Client: The target is a BrnT family toxin from Gammaproteobacteria: MDVLFEGFNWDAGNTDKCRSHGVSIREIESALVSNTLVVIPDTKHSKDEGRYFAVCRTAQGRDLFVGFTFRMIAGKKLLRPVTARYMHRKEVKRYEQTQTKI

The starting minibinder is: HEEGEGEEEEEEEERRDMRVAGEIAIRQAERRARERGRSPEREVARRLALTVEVAADYMPEIAERMARVFLEQLREWLRRQ

Modelled complex:
């Protein structure tokens, strides 16, 4: 019922950046709305605008690491991905172990 | 010098961002509890703890501080129930 954001914010800038590691926009969006989503702050990049990392899983079972921020546009809170990559093998092992607890 | 003031702003921003992460965890847990017909309190506590575990893997320098912030958020959330 309660929603954390009302959609995604994409333009040419972040689309090209997020696809640069071979992750599709569809995969990113599906992973970010899934029950596997875990969000932590990205304190190194947070200044005036909050930055976060999402660890999440696509419908195909691939694990993603996504950097993102929030944007308010026309009164809507949108999630703006800024980087995306598949997790490394060692990351997947740790993440899968924590996912058995969800 | 104003170095102390800059550190207070960074700490305020860090706490703000930690609370955003905690709110996301809480709302996800509430939604999952409703979908599964389970008590939200256990699911909220479990998901906050999981988030700290993930932070310890990726951002170990903040994990302990984040755990303290999440405990405060959990206490606040419990009072509203």
């Amino acid at each position: 019922m309660d929603v954390l954001f009302e959609g995604f914010n994409w333009d040419a800038g972040n689309t090209d950046k997020c696809r640069s590691h071979g992750v599709s926009i569809r995969e990113i969006e599906s992973a970010l709305v899934s029950n596997t989503l875990v969000v932590i702050p990205d304190t190194k990049h947070s200044k005036d605008e909050g930055r976060y990392f999402a660890v999440c899983r696509t419908a195909q079972g691939r694990d993603l690491f996504v950097g993102f921020t929030f944007r308010m546009i026309a009164g809507k809170k949108l999630l703006r991905p800024v980087t995306a990559r598949y997790m490394h093998r060692k990351e997947v092992k740790r993440y899968e172990q924590t996912q058995t607890k969800i | 010098h104003e170095e102390g003031e800059g550190e207070e702003e960074e700490e305020e921003e860090e706490r703000r961002d930690m609370r955003v992460a905690g709110e996301i965890a809480i709302r996800q847990a509430e939604r999952r509890a409703r979908e599964r017909g389970r008590s939200p309190e256990r699911e909220v506590a479990r998901r906050l703890a999981l988030t700290v575990e993930v932070a310890a893997d990726y951002m170990p320098e903040i994990a302990e501080r984040m755990a303290r912030v999440f405990l405060e958020q959990l206490r606040e959330w419990l009072r509203r129930q």

Consultant: Every structure and binding effect discussed here is computed, not measured.

Client: What does the first trial, R27H/I62V in the binder, do?

Consultant: Predicted affinity is lower, so the starting design remains the reference. His27 swaps arginine's hydrogen bond to the target's Val3 backbone for one to the Asp2 backbone. Val62, a carbon shorter than isoleucine, keeps target Thr43 but no longer reaches Pro41. Either change could be responsible.

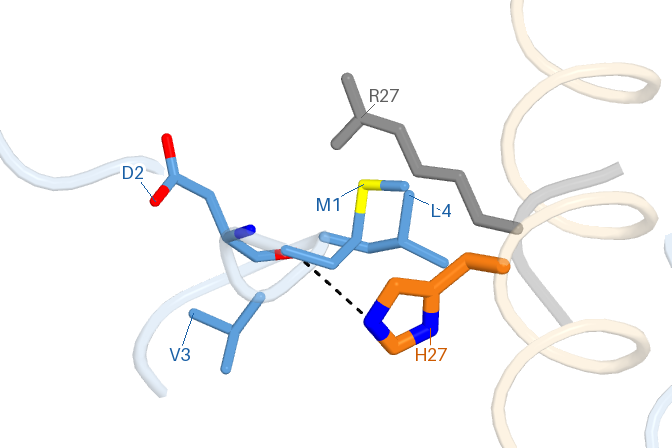
R27H beside target Asp2, Val3 and Leu4, with the old side chain gray, the new one orange and target residues blue. In every panel, a dashed line is a polar contact in that particular model; the text goes by what most predictions agree on, which may be fewer bonds.

Client: How about D17I/M59E/E61A?

Consultant: Predicted affinity is about the same, and the reference stays. Asp17 hydrogen-bonds to target Ser46 and Tyr52; isoleucine cannot, but lies against Pro41, Thr43 and Tyr52. Glu59 gives up methionine's contact with target Thr43 and sits near the like-charged Asp42, while position 61 loses only a marginal contact. Gains and losses may cancel.

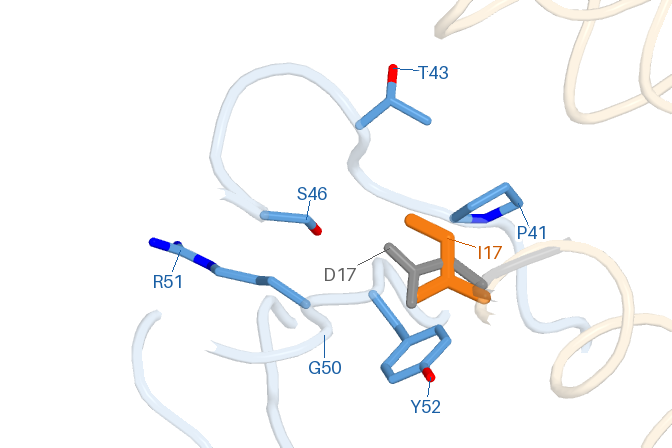
D17I with target Pro41, Thr43, Ser46 and Tyr52.

Client: And I24W/R32I/R34W?

Consultant: That lowers predicted affinity. Ile24 sits in a hydrophobic patch of target Leu4, Val39 and Phe70, and tryptophan extends to Phe5, Leu37, Phe68 and Leu79. Ile32 rests against target Asn35, and Trp34 finds no lasting partner. Meanwhile, binder Arg27 and Gln28 each lose an interaction, so the bulky ring may disturb its neighbors.

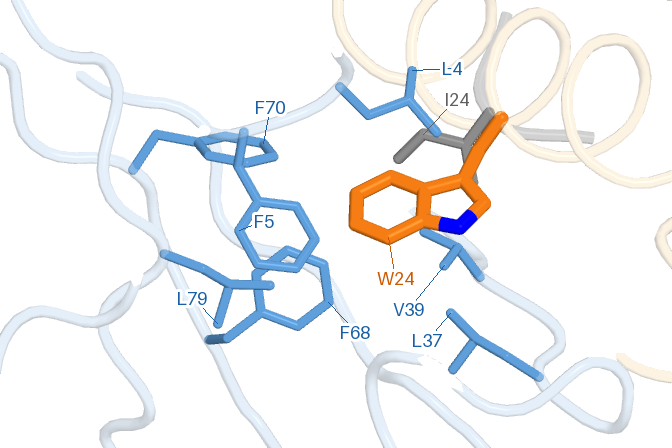
I24W among target Leu4, Phe5, Leu37, Val39, Phe68, Phe70 and Leu79.

Client: What happens with D17R/V20A/R46E?

Consultant: Predicted affinity falls below the reference. Arg17 bonds to the target's Ser46 backbone but lacks aspartate's hydrogen bond to Tyr52. Ala20 still meets that tyrosine, with less surface to offer than valine. Glu46 loses arginine's contact with target Lys101. These losses cannot be weighed separately.

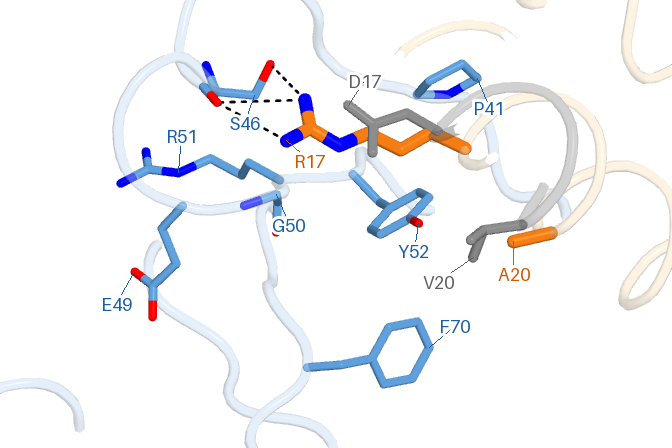
D17R/V20A near target Ser46, Gly50 and Tyr52.

Client: What about E14Q/I24A/M66F?

Consultant: Again, predicted affinity is lower. Gln14 keeps the contact with target Thr43, and Phe66 adds Ile40 to methionine's contact with Pro41. Ala24, however, falls short of target Phe70. An underfilled hydrophobic patch is a plausible cause, though contacts shift elsewhere too.

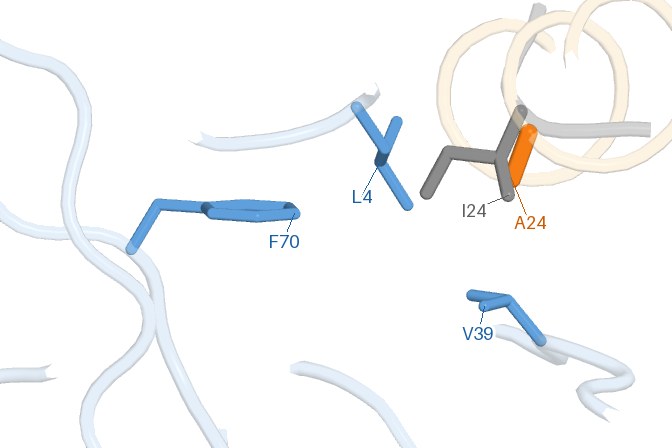
I24A facing target Leu4, Val39 and Phe70.

Client: How does E13R/I24F/L50H fare?

Consultant: Predicted affinity is higher, and this becomes the reference. Glu13 sits near the like-charged target Asp48, whereas arginine forms a salt bridge with it and bonds to the Lys47 backbone. Phe24 keeps isoleucine's partners and adds target Phe5, Leu37 and Phe68, a suitable setting for a flat, nonpolar ring. On the second helix, Leu50 simply leans on target Thr98; histidine also hydrogen-bonds to its backbone and to Gln99. All three look helpful, but none is tested alone.

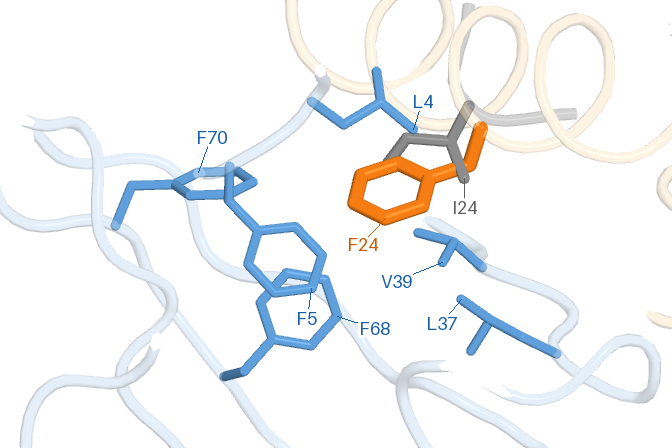
I24F among target Leu4, Phe5, Leu37, Val39, Phe68 and Phe70.

Client: What does H50S/T51I/V54G do from there?

Consultant: Predicted affinity is far lower. Ser50 loses histidine's hydrogen bonds, and neither Ile51 nor Gly54 retains the contact with target Val38. Binder Arg47 and Tyr58 lose interactions as well, suggesting that the second helix sits less snugly. Glycine also tends to destabilize helices.

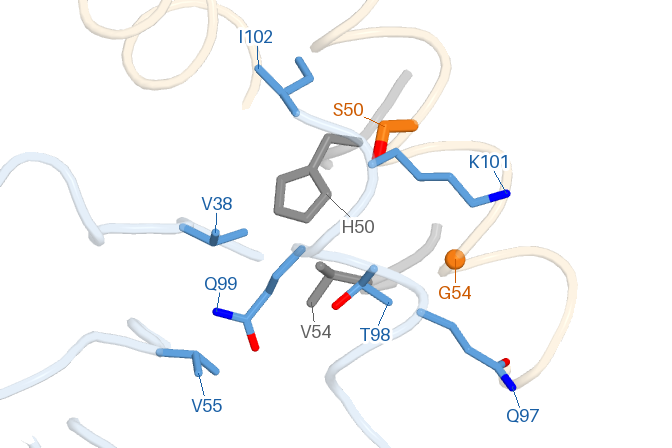
H50S/V54G with target Val38, Gln97, Thr98 and Gln99.

Client: And R31K/R34A/D57I?

Consultant: There is little change in predicted affinity, so the edits are not kept. Binder positions 31 and 34 have little or no hold on the target before or after. Ile57 lies along target Arg94 as aspartate does, which suggests that an acid is not essential there.

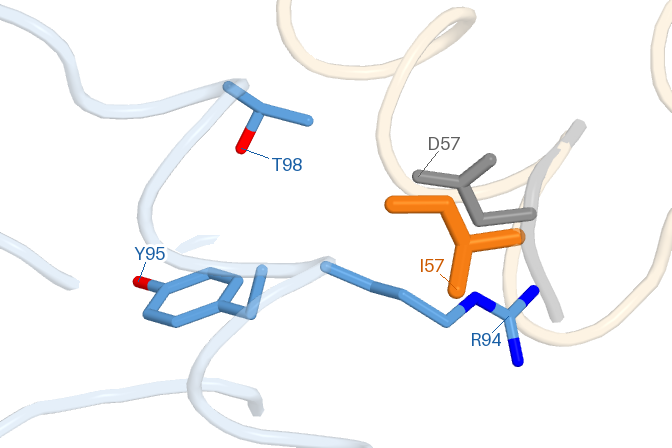
D57I beside target Arg94, Tyr95 and Thr98.

Client: What comes of E14D/A21L/R27K?

Consultant: Lower predicted affinity. Leu21 expands alanine's contact with target Val39 to include Ile40, Pro41 and Tyr52. But Lys27 loses the salt bridge to target Asp2 and the Leu4 contact that arginine has in this reference, and binder Arg13 loses its bridge to Asp48. Asp14 gives up very little. The polar losses may outweigh the added packing.

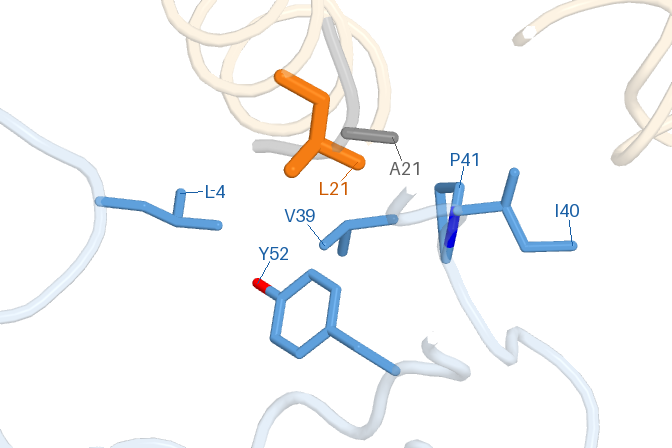
A21L against target Val39, Ile40, Pro41 and Tyr52.

Client: How about R16L/R31M/E35D?

Consultant: Predicted affinity stays roughly level, and the reference stands. Leu16 abandons arginine's hydrogen bonds to target Ser46 and the backbone of Lys47 and Asp48, while positions 31 and 35 remain peripheral. Binder Arg13 also loses its salt bridge. The contacts do not explain why this costs so little.

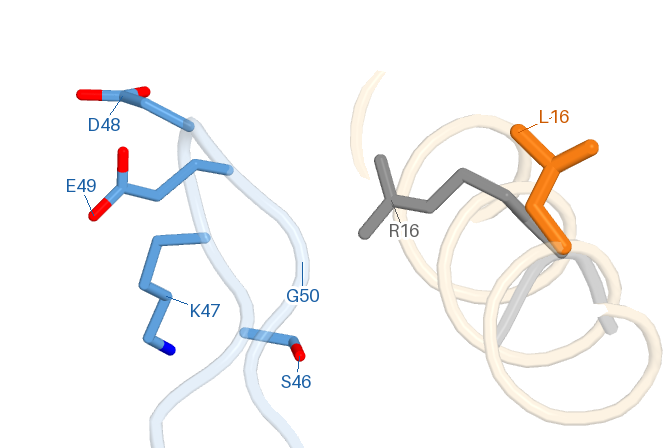
R16L near target Ser46, Lys47 and Asp48.

Client: What is the result of R13H/V20F/R31K?

Consultant: The predicted affinity comes out lower. His13 replaces the salt bridge to target Asp48 with a hydrogen bond, and Phe20 reaches beyond Tyr52 to Val39 and Phe70. Lys31 stays clear of the target. Since the previous trial tolerates losing that bridge, the bulk at position 20 is a suspect, though an unproven one.

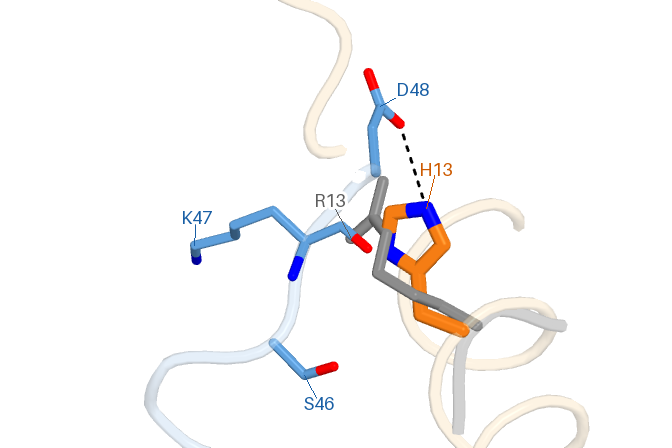
R13H beside target Ser46, Lys47 and Asp48.

Client: And H50A/V54I?

Consultant: This pair gives higher predicted affinity and is the new reference. Val54 touches target Val38, whereas the slightly longer isoleucine also reaches Ile40, Val55 and Thr98. Ala50 surrenders histidine's hydrogen bonds, so those appear dispensable, and binder Glu53 gains a salt bridge to target Lys101. Better filling of the hydrophobic site is the likely benefit, though alanine may help the helix settle.

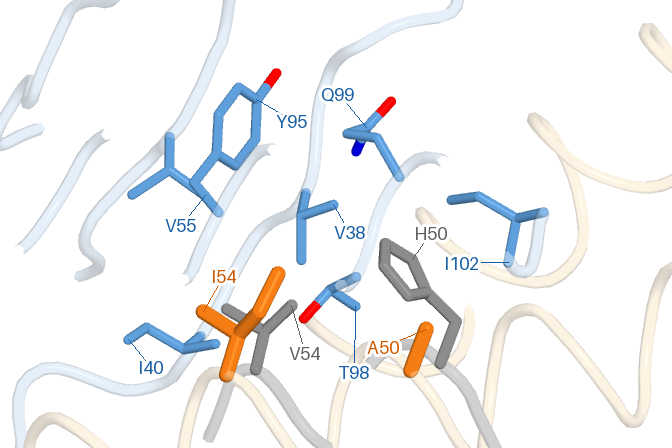
V54I/H50A with target Val38, Ile40, Val55, Thr98 and Gln99.

Client: What does E14I/Y58R bring?

Consultant: Predicted affinity is essentially unchanged, so neither edit is carried forward. Arg58 preserves tyrosine's contacts with target Ile40 and Phe65 and turns the hydrogen bond to Glu91 into a salt bridge. It also approaches the positive target Arg85, which may offset that gain. Ile14 makes no lasting contact, and the glutamate it replaces only grazes target Thr43.

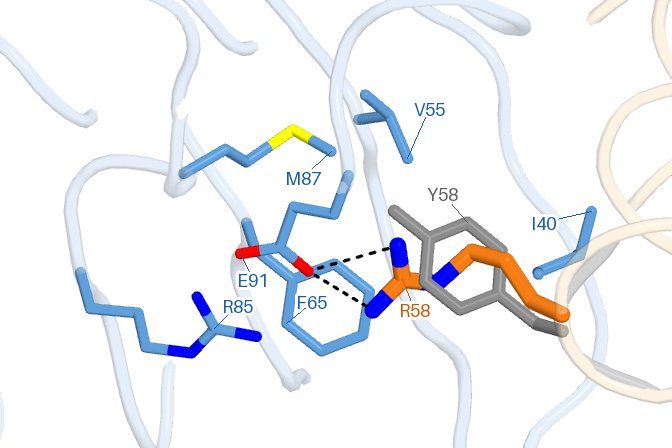
Y58R among target Ile40, Phe65, Arg85 and Glu91.

Client: How does V20W/R31Q/I62K compare?

Consultant: It is lower in predicted affinity. Trp20 keeps target Tyr52 and adds Lys77, but Gln31 loses the hydrogen bond that arginine now makes to the target's Val33 backbone. Lys62 gives up isoleucine's packing against target Pro41 and Thr43, and nearby binder Met59 loses contacts too. A charged side chain probably suits that surface poorly.

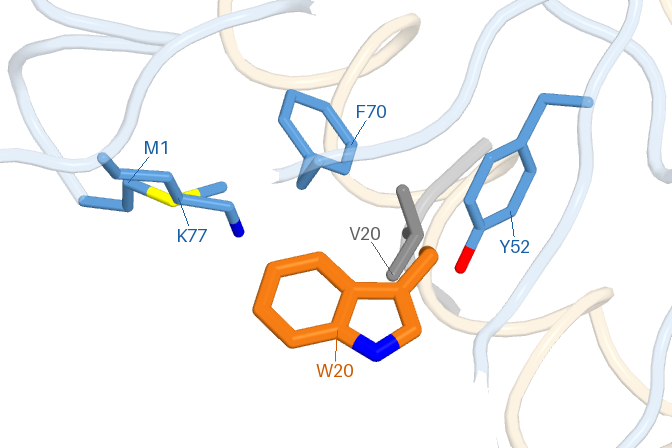
V20W near target Tyr52, Phe70 and Lys77.

Client: What about R16D/E53N/I54F?

Consultant: Predicted affinity is lower here too. Asp16 loses arginine's hydrogen bonds to the target's Ser46–Asp48 loop, and Asn53 cannot keep the salt bridge to Lys101. Phe54 still meets target Val38, Ile40 and Val55, but binder Thr51 and Ala55 lose their contacts with that strand surface. The ring may prop the helix away.

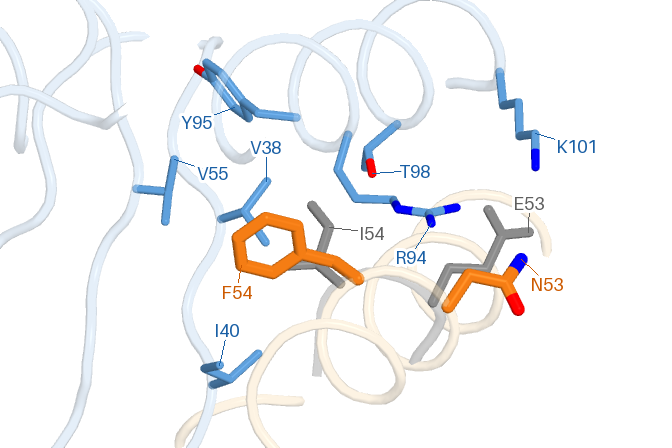
I54F/E53N with target Val38, Ile40, Val55, Tyr95 and Lys101.

Client: And F24Y/R32Y?

Consultant: These edits leave predicted affinity lower. Tyr24 keeps most of phenylalanine's partners but loses target Phe68, perhaps because its hydroxyl is ill suited to such nonpolar surroundings. Tyr32 also drops arginine's hydrogen bond to the target's Ile102 backbone, so the cause may be shared.

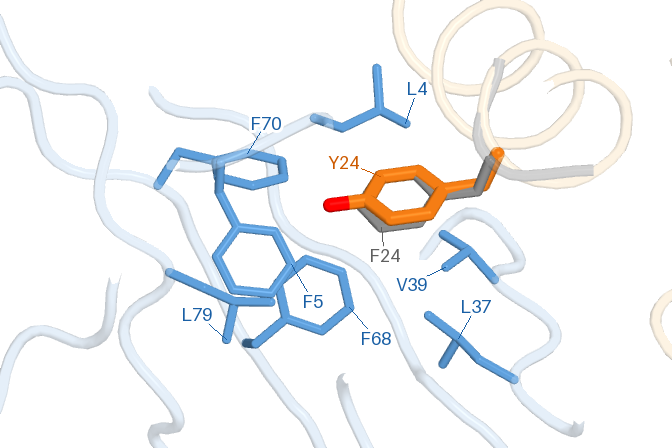
F24Y among target Leu4, Phe5, Leu37, Val39, Phe68 and Phe70.

Client: What happens with R13V/R47E?

Consultant: Predicted affinity holds about steady, and the reference is retained. Val13 rests against target Ser46 and Lys47 without the bridge to Asp48. Glu47 loses arginine's hydrogen bonds to the backbone of target Asn35 and Leu37, but binder Gln28 picks up contacts with both, which may compensate. Neither arginine seems indispensable.

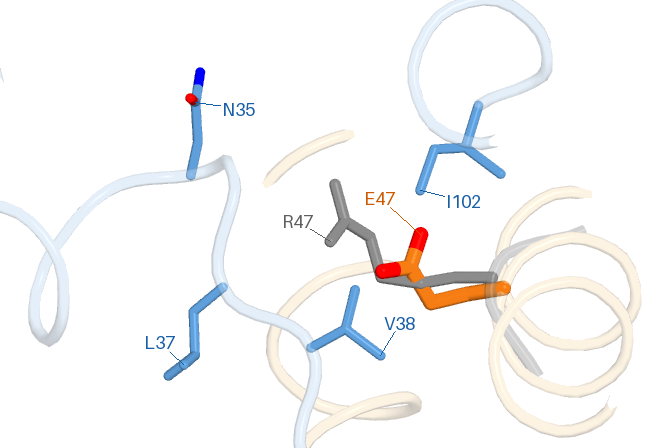
R47E near target Asn35, Leu37 and Ile102.

Client: How about R31Q/I54A?

Consultant: Predicted affinity is lower than for the reference. Gln31 again loses the bond to the target's Val33 backbone. Ala54 only skims target Val38, Ile40 and Thr98, and binder Thr51 and Ala55 lose their contacts too. Together with the glycine trial, this suggests that a small residue leaves the site underfilled.

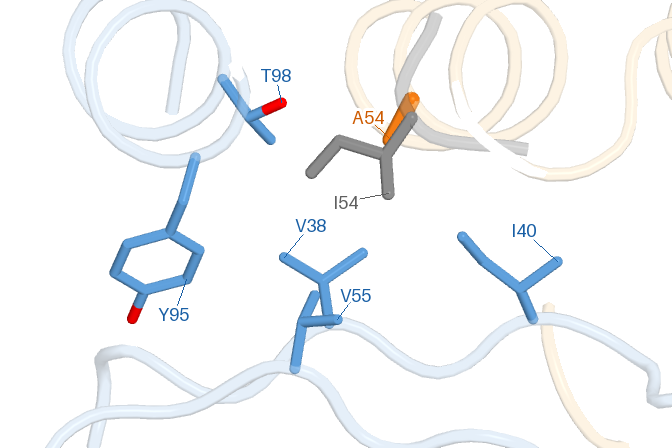
I54A facing target Val38, Ile40, Val55 and Thr98.

Client: Which design is best overall?

Consultant: The highest predicted affinity belongs to the one carrying E13R/I24F/L50A/V54I relative to the start: HEEGEGEEEEEERERRDMRVAGEFAIRQAERRARERGRSPEREVARRLAATVEIAADYMPEIAERMARVFLEQLREWLRRQ

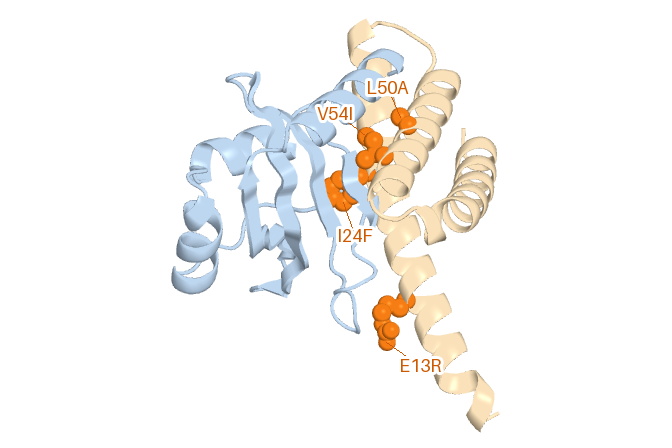
The final complex, with the target pale blue, the binder pale orange and side chains that differ from the start as orange spheres.

Client: So what does this target want from a binder?

Consultant: The predictions favor two well-fitted hydrophobic anchors, although every trial combines edits, so individual roles are inferred. Binder position 24 suits phenylalanine, against the target patch around Leu4, Val39 and Phe70. Position 54 suits isoleucine, against target Val38, Ile40 and Val55. Designs with alanine, tryptophan or tyrosine at 24, or glycine, alanine or phenylalanine at 54, all have lower predicted affinity.

Around these anchors, the predictions favor keeping binder Val20 against target Tyr52, Ile62 against Pro41, and Arg27 near Asp2 and Leu4. Position 58 accepts tyrosine or arginine, each able to lie against target Ile40 and Phe65 while bonding to Glu91. Polar contacts from binder positions 13, 16, 47 and 50 appear more negotiable. Avoid shrinking the anchors, putting a charge at 62, or adding bulk just to touch more of the target.